Target, a FAS1-like dehydratase domain-containing protein from an Actinomycetota bacterium: MIDPAIVGKRITSSTDFTVNQDAITRFCQAIGERDDSIAPPTFSFTFIIAAFEETLKGAGVDWSRMVHGDQRFEIREPIKAGDKLSISSTVESVRSAAGNELVTVRADIEREGQEIIHAWSTLVVRG

Starting nanobody: QVQLQESGGGLVQAGGSLRLSCAASGRTLFVLISGWFRQAPGKEREFVATVSWIGDGIVYADFVKGRFTLSRDNAKNMVYLQMNSLKPEDTAVYYCGARRGLKLSTDPEDYTYWGQGTQVTVSS

Modelled complex:
């Protein structure tokens, strides 16, 4: 059972990371995209999940029971090689229903102080 | 499901060089950090080097002192450890580890996936 006290917990990366071209190319190859001149819209998902996992660490979430539900992006600008990114993630809500728990987490991605992507994920943890 | 496989170990004379490889397969898109660790007989697993797949961060253990260089080939899902100026005390089984977190870690307890290891033996 997820502790509802985790609502509002926010984790910001303590260091920026600079996106390398090889990371974009690797992602493109895995999804069958031949054009790697900019990151595909879903590229950020690869590191957003790591941020969510860190945010939920210690909250008693059983990752073996987790199923990704809804995914929503607000993209103001695409990611490109050389971008210096920082990520904040926040637990927006936790709800329980019929033995399942639904967690909504939000990631905010900044490039040099400007927010370029907001992402929302609904995670379902089966009871 | 991520599988790691090391290769490139072997027997080498002191002062020599080896290049270790770690091939990653499976759902590798969510593995953002790889690392090399080593374990000599009767000792705990010891941090050697770690690298980010998405950023430019690399950290080396102090004993490396410029002798080892970590690199990656994202197109092949490969991480390499170039070991130069090898010493008998570098003799160990070398393991490739991987983790899902954003930050580099020197703690083997933070790594979720491990290969089977490759033996490096440095003779005097």
């Amino acid at each position: 059972m997820i502790d509802p006290a985790i609502v509002g917990k926010r984790i910001t990366s303590s260091t920026d990371f600079t996106v390398n071209q090889d990371a974009i190319t690797r992602f493109c190859q895995a999804i069958g995209e031949r054009d790697d001149s900019i990151a595909p819209p879903t590229f950020s998902f690869t590191f957003i999940i790591a941020a969510f996992e860190e945010t939920l660490k210690g909250a008693g979430v059983d990752w073996s029971r987790m199923v990704h539900g809804d995914q929503r992006f607000e993209i103001r600008e695409p990611i490109k090689a050389g971008d210096k990114l920082s990520i904040s993630s926040t637990v927006e809500s936790v709800r329980s229903a019929a033995g399942n728990e639904l967690v909504t987490v939000r990631a905010d991605i900044e490039r040099e102080g400007q927010e370029i992507i907001h992402a929302w994920s609904t995670l379902v943890v089966r009871g | 499901q991520v599988q790691l496989q090391e290769s490139g170990g072997g027997l080498v004379q002191a002062g020599g060089s080896l290049r270790l490889s770690c091939a990653a397969s499976g759902r590798t898109l969510f593995v953002l950090i790889s690392g090399w660790f080593r374990q000599a007989p009767g000792k705990e697993r010891e941090f050697v080097a770690t690298v980010s797949w998405i950023g430019d961060g690399i950290v080396y253990a102090d004993f490396v002192k410029g002798r080892f260089t970590l690199s990656r080939d994202n197109a092949k899902n490969m991480v390499y450890l170039q070991m130069n100026s090898l010493k008998p005390e570098d003799t160990a089984v070398y393991y490739c580890g991987a983790r899902r977190g954003l930050k580099l870690s020197t703690d083997p307890e933070d790594y979720t996936y491990w290969g089977q290891g490759t033996q490096v033996t440095v003779s005097s």

The site comprised a largely hydrophobic helical surface (target F43, F45, T46, F47, I49, A50), helical residues D22 to A30, and a strand at F17 and T18 leading to loop residue N20. The nanobody's CDR1 lay against the helices, CDR2 hydrogen-bonded to target N20, and CDR3 reached target S14, F47 and E53. Numbering is sequential along each chain and follows no antibody scheme. All structures and outcomes described here were computed, and none was measured experimentally.

## Variant 1

F30Y/D56E/L102V came out behind the starting design in the prediction. In CDR1, F30 had rested against target F45, T46 and I49, where an added hydroxyl may be hard to bury. The other swaps shortened a CDR3 contact with target F47 and A50 and lengthened a peripheral CDR2 residue. The variant could not be placed reliably, so its contacts were unknown.

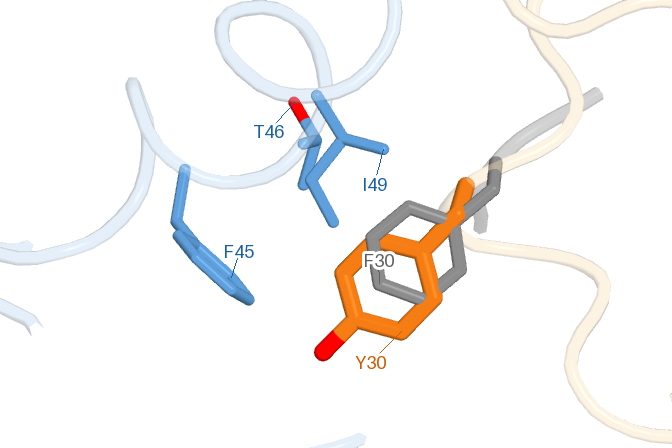
F30Y beside target F45, T46 and I49, with the old side chain gray, the new one orange and target residues blue. Dashes in these pictures mark polar contacts in a single prediction; a bond that most other predictions lack is treated as absent in the text.

## Variant 2

The prediction put I54V/D56S/K103T behind the start. CDR2 residue I54 had nestled among target F17, A23, F43 and F47, while K103 in CDR3 hydrogen-bonded to target S14. Shorter side chains may have fallen short of these partners, although no dependable structure emerged to show it.

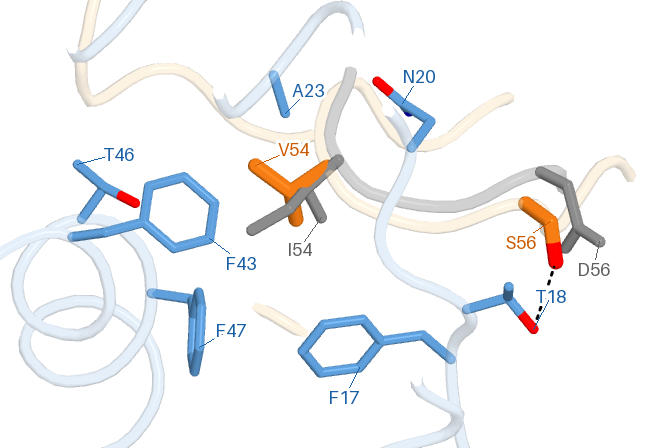
I54V and D56S with target F17, T18, N20, A23, F43 and F47.

## Variant 3

I54V/G55V/L102W also fell behind, with its position on the target unresolved. The backbone of G55 had hydrogen-bonded to target N20, a geometry that branched valine might strain. Tryptophan may also have crowded the space L102 occupied against target F47 and A50.

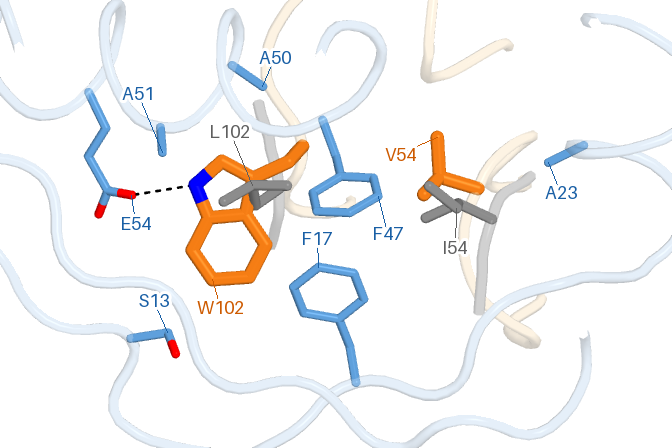
I54V and L102W near target F17, A23, F47 and A50.

## Variant 4

With F30I/V31L/R100N, the design came out behind in the prediction. The swaps removed the F30 ring and the salt bridge from CDR3 residue R100 to target E53, whereas V31 had only grazed target R26. Lost aromatic packing was a plausible cause, but the new complex was too uncertain to interpret.

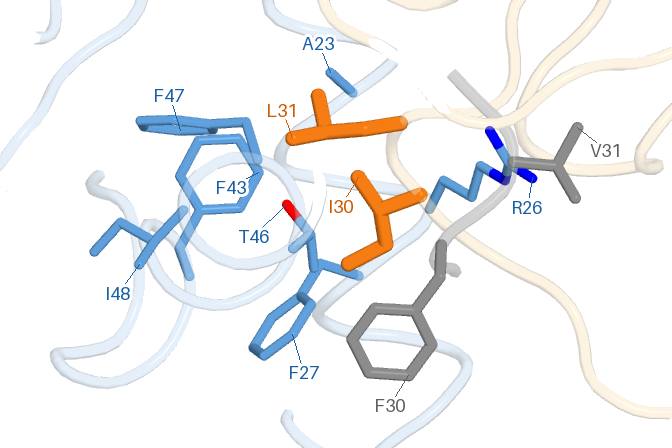
F30I and V31L laid onto the earlier design's pose, near target R26, F27 and T46.

## Variant 5

V31I/L32R/R99Y trailed the starting design, which remained the running best. L32 in CDR1 had leaned on target F47, and arginine probably brought charge into that nonpolar contact. R99 in CDR3 had no consistent target partner, and no reliable pose showed what its replacement did.

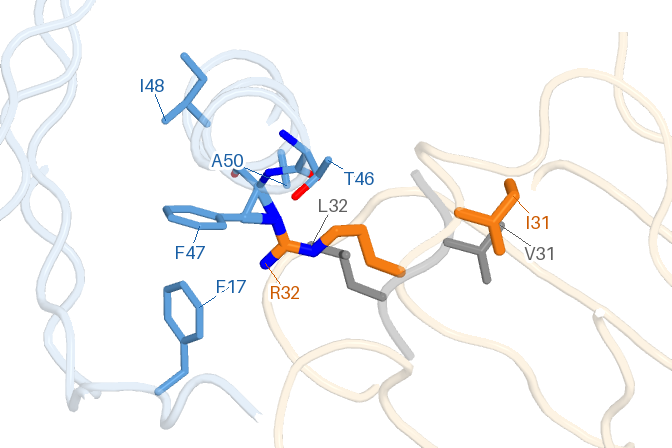
L32R and V31I near target F17, T46, F47 and A50.

## Variant 6

G55H/D56E/K103R came out ahead in the prediction and became the running best. H55 kept the backbone hydrogen bond to target N20 and added packing against target F17, using a ring that glycine lacks. E56 stayed peripheral, and R103 gave up the bond to target S14, merely brushing target E54. Elsewhere, binder L32 gained contact with target T46, and framework R72 formed a salt bridge with target D22. The added contacts may explain the gain, but no swap was isolated.

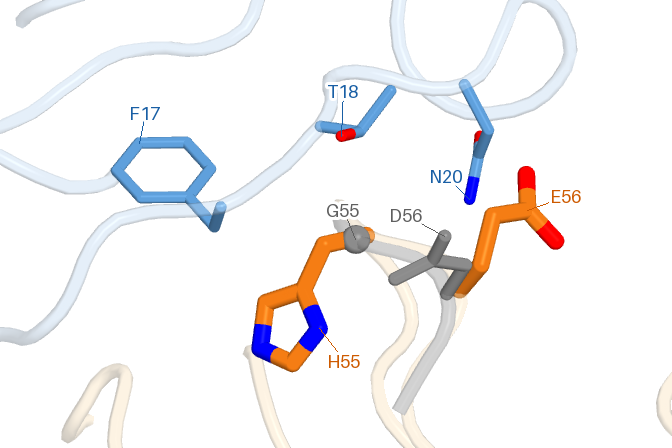
G55H and D56E beside target F17, T18 and N20.

## Variant 7

H55D/E56D/R100M moved ahead of variant 6 and was carried forward. D55 lay against target T18 instead of F17, and D56 hydrogen-bonded to target N20. M100 traded the salt bridge with target E53 for packing against target I49 and W63, which suit a flexible, nonpolar side chain. Binder L32 and L102 picked up target A50, while I54 gained target F17 and lost A23.

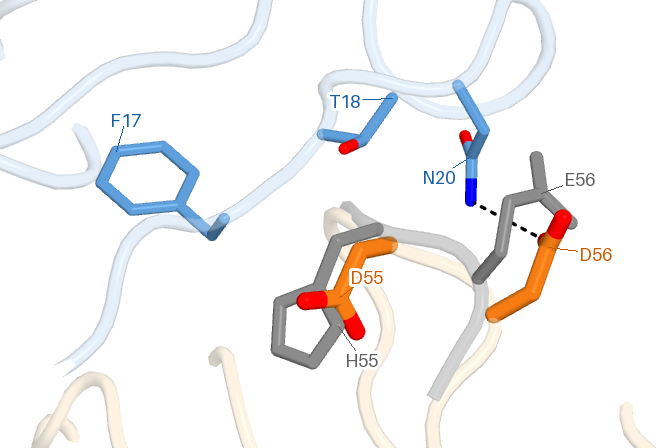
H55D and E56D beside target F17, T18 and N20.

## Variant 8

The prediction placed F30N/V31E/R103K far behind variant 7, without a trustworthy pose. Small, polar asparagine was unlikely to replace the F30 ring against target F45 and I49, and V31E added a charge next door. In the running best, R103 had formed a salt bridge with target E54, which lysine could in principle retain.

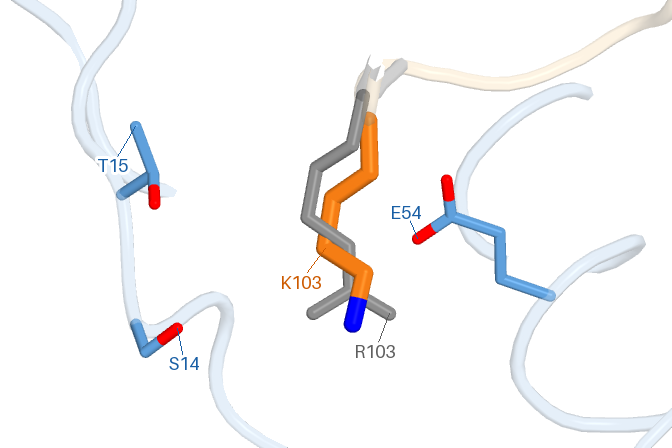
R103K laid onto the earlier design's pose, with target S14, T15 and E54.

## Variant 9

L29F/I54L/G101Y came out far behind and could not be positioned with confidence. L29 in CDR1 had fitted against target R26, F27 and A30, and G101 in CDR3 had skimmed target A50, E53 and E54. Rings may have crowded either spot, while leucine's different branching may have disturbed the fit of position 54 against target F17 and F47.

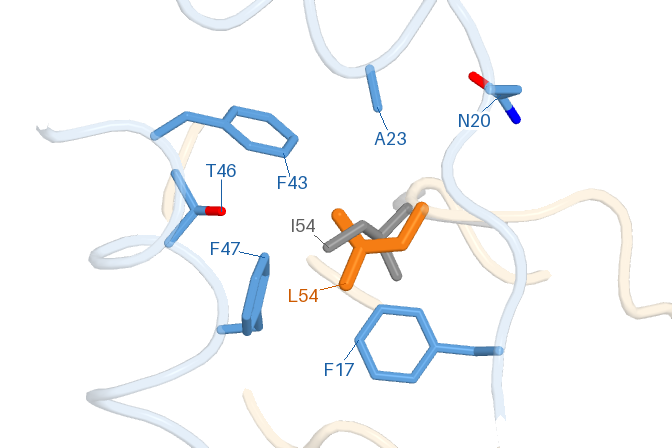
I54L among target F17, N20, A23, F43 and F47.

## Variant 10

D55Y/M100Q/L102F finished far behind the running best in the prediction. Y55 reached target F17 but lost the backbone bond to N20, and polar Q100 gave up target I49 and W63. F102 kept most of its hydrophobic partners and added target I87, but lost a backbone bond to target E54. Binder I54, D56 and R72 also lost contact with target F17, N20 and D22, respectively. The new rings apparently did not offset these scattered losses.

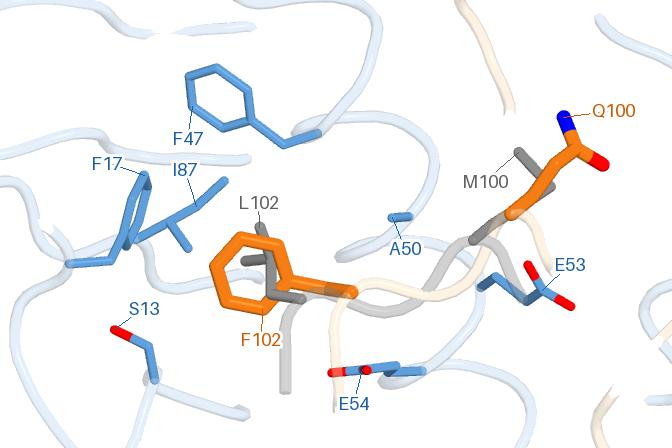
L102F and M100Q with target F17, F47, A50, E53 and I87.

## Variant 11

For T28I/L29R/G101S, the predicted result lay far behind variant 7. T28 in CDR1 had bonded to target R26 through its backbone, which isoleucine could also do. L29R seemed the likelier problem, putting positive charge into a hydrophobic contact beside target R26, but no clear pose was available to check this.

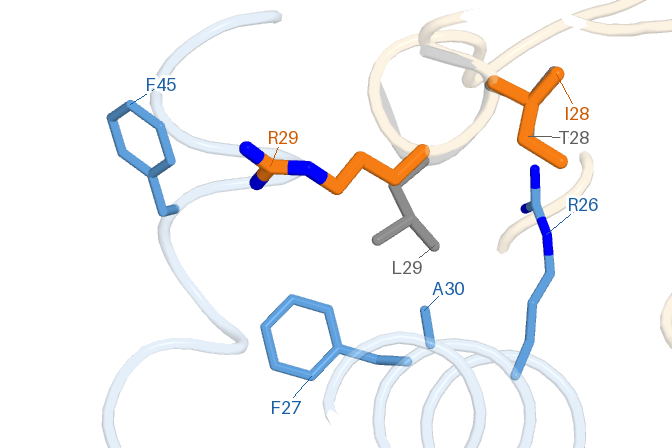
L29R and T28I laid onto the earlier design's pose, near target R26, F27 and A30.

## Variant 12

T28Y/F30A/M100I dropped far behind, and its placement was uncertain. Binder F30 and M100 had both touched target I49. Removing the ring from one and giving the other a shorter, branched side chain may have uncovered that patch.

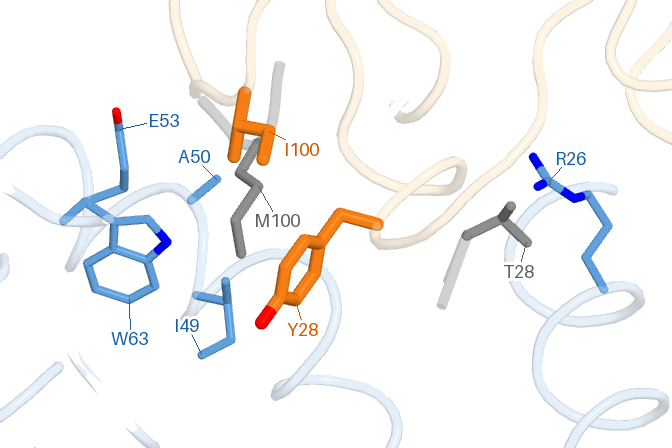
M100I and T28Y with target R26, I49, E53 and W63.

## Variant 13

T28S/I54V/D55E came out far behind in the prediction. All three positions kept their backbone hydrogen bonds, and E55 added contact with target F17 and a bond to the backbone of target T18. The one evident loss was that V54 no longer reached target F47. This suggested a role for isoleucine's extra carbon, although the contacts hardly explained so large a drop.

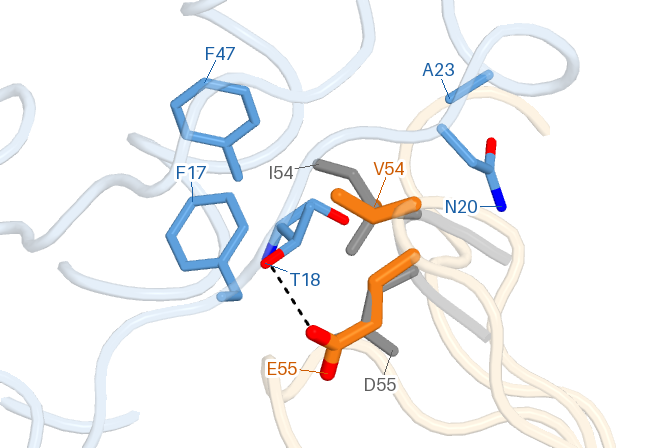
I54V and D55E with target F17, T18, N20 and F47.

## Variant 14

R99D/G101N/L102R left the design far behind, with no credible pose. R99 had formed a salt bridge with target E54 in the running best, so aspartate would be expected to turn attraction into repulsion. L102R introduced charge where leucine had sat among nonpolar target F17, F47, A50 and A51.

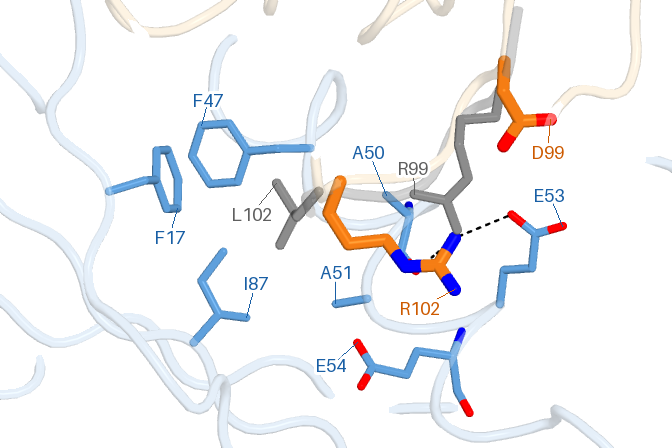
L102R and R99D near target F17, F47, A50 and E54.

## Variant 15

D55H/D56E/L102V came out ahead of variant 7 in the prediction and became the running best. H55 returned to target F17, and both H55 and E56 hydrogen-bonded to target N20. The smaller V102 retained only target F17 and F47, and binder L32 lost target A50. Meanwhile, I54 regained target A23, and framework N74 and CDR3 R103 gained hydrogen bonds to target D22 and S14, respectively, suggesting a modest reseating. D56E and L102V had also appeared in variant 1, which cast suspicion on F30Y there, though the backgrounds differed.

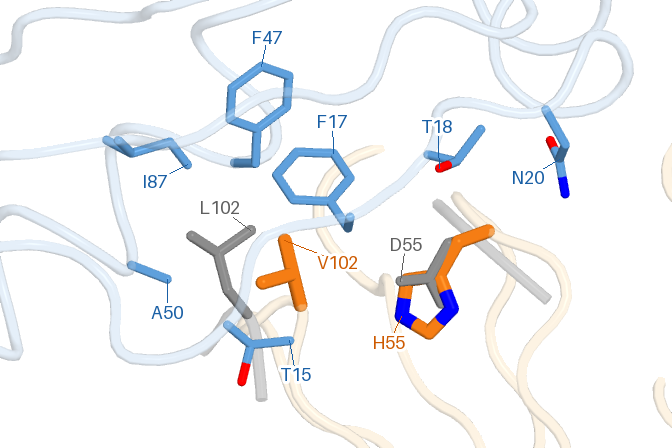
L102V and D55H with target F17, T18, N20, F47 and A50.

## Variant 16

The prediction put F30L/L32Y/R103E far behind variant 15. The swaps reshaped two CDR1 contacts with the helix around target T46 and reversed the charge of R103, which had hydrogen-bonded to target S14 and T15. Any of them could have contributed, and the new contacts could not be established.

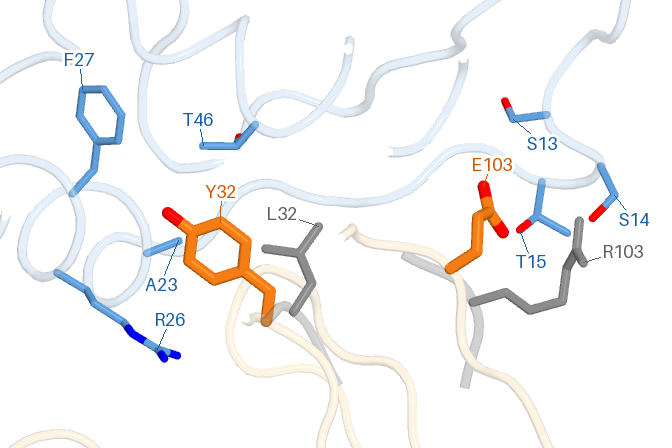
R103E and L32Y with target S14, T15, R26 and T46.

## The best design and the target's preferences

Variant 15 was the best overall: QVQLQESGGGLVQAGGSLRLSCAASGRTLFVLISGWFRQAPGKEREFVATVSWIHEGIVYADFVKGRFTLSRDNAKNMVYLQMNSLKPEDTAVYYCGARMGVRLSTDPEDYTYWGQGTQVTVSS

It carried G55H/D56E/R100M/L102V/K103R and came out far ahead of the start in the prediction, with an interface modelled at moderate confidence.

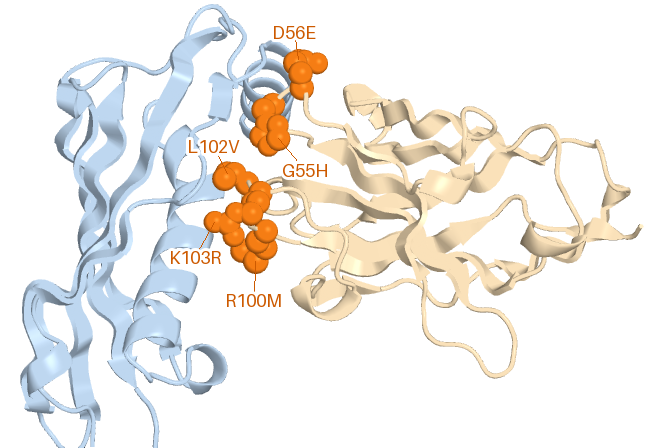
The final complex, with the target pale blue, the binder pale orange and side chains that differ from the start as orange spheres.

The predictions favored a hydrophobic binder core: L29 against target F27 and A30, F30 against target F45 and I49, L32 against target F47, and I54 against target F17 and F47. Every variant that altered one of these four fell behind, even with conservative replacements, though always alongside other swaps. In CDR3, they favored nonpolar M100 on target I49 together with compact V102 on target F17 and F47.

Around this core, the favored design held target N20 through the binder backbone at 54 and 55 and through acidic E56, with the H55 ring on target F17. Framework R72 and N74 engaged target D22, N77 bonded to target R26, and R103 reached target S14 and T15. The predictions disfavored combinations that put charge at binder positions 29, 32 or 102, bulky rings at 102, polar amides at 100, acids at 99 or 103, or a side chain on G101.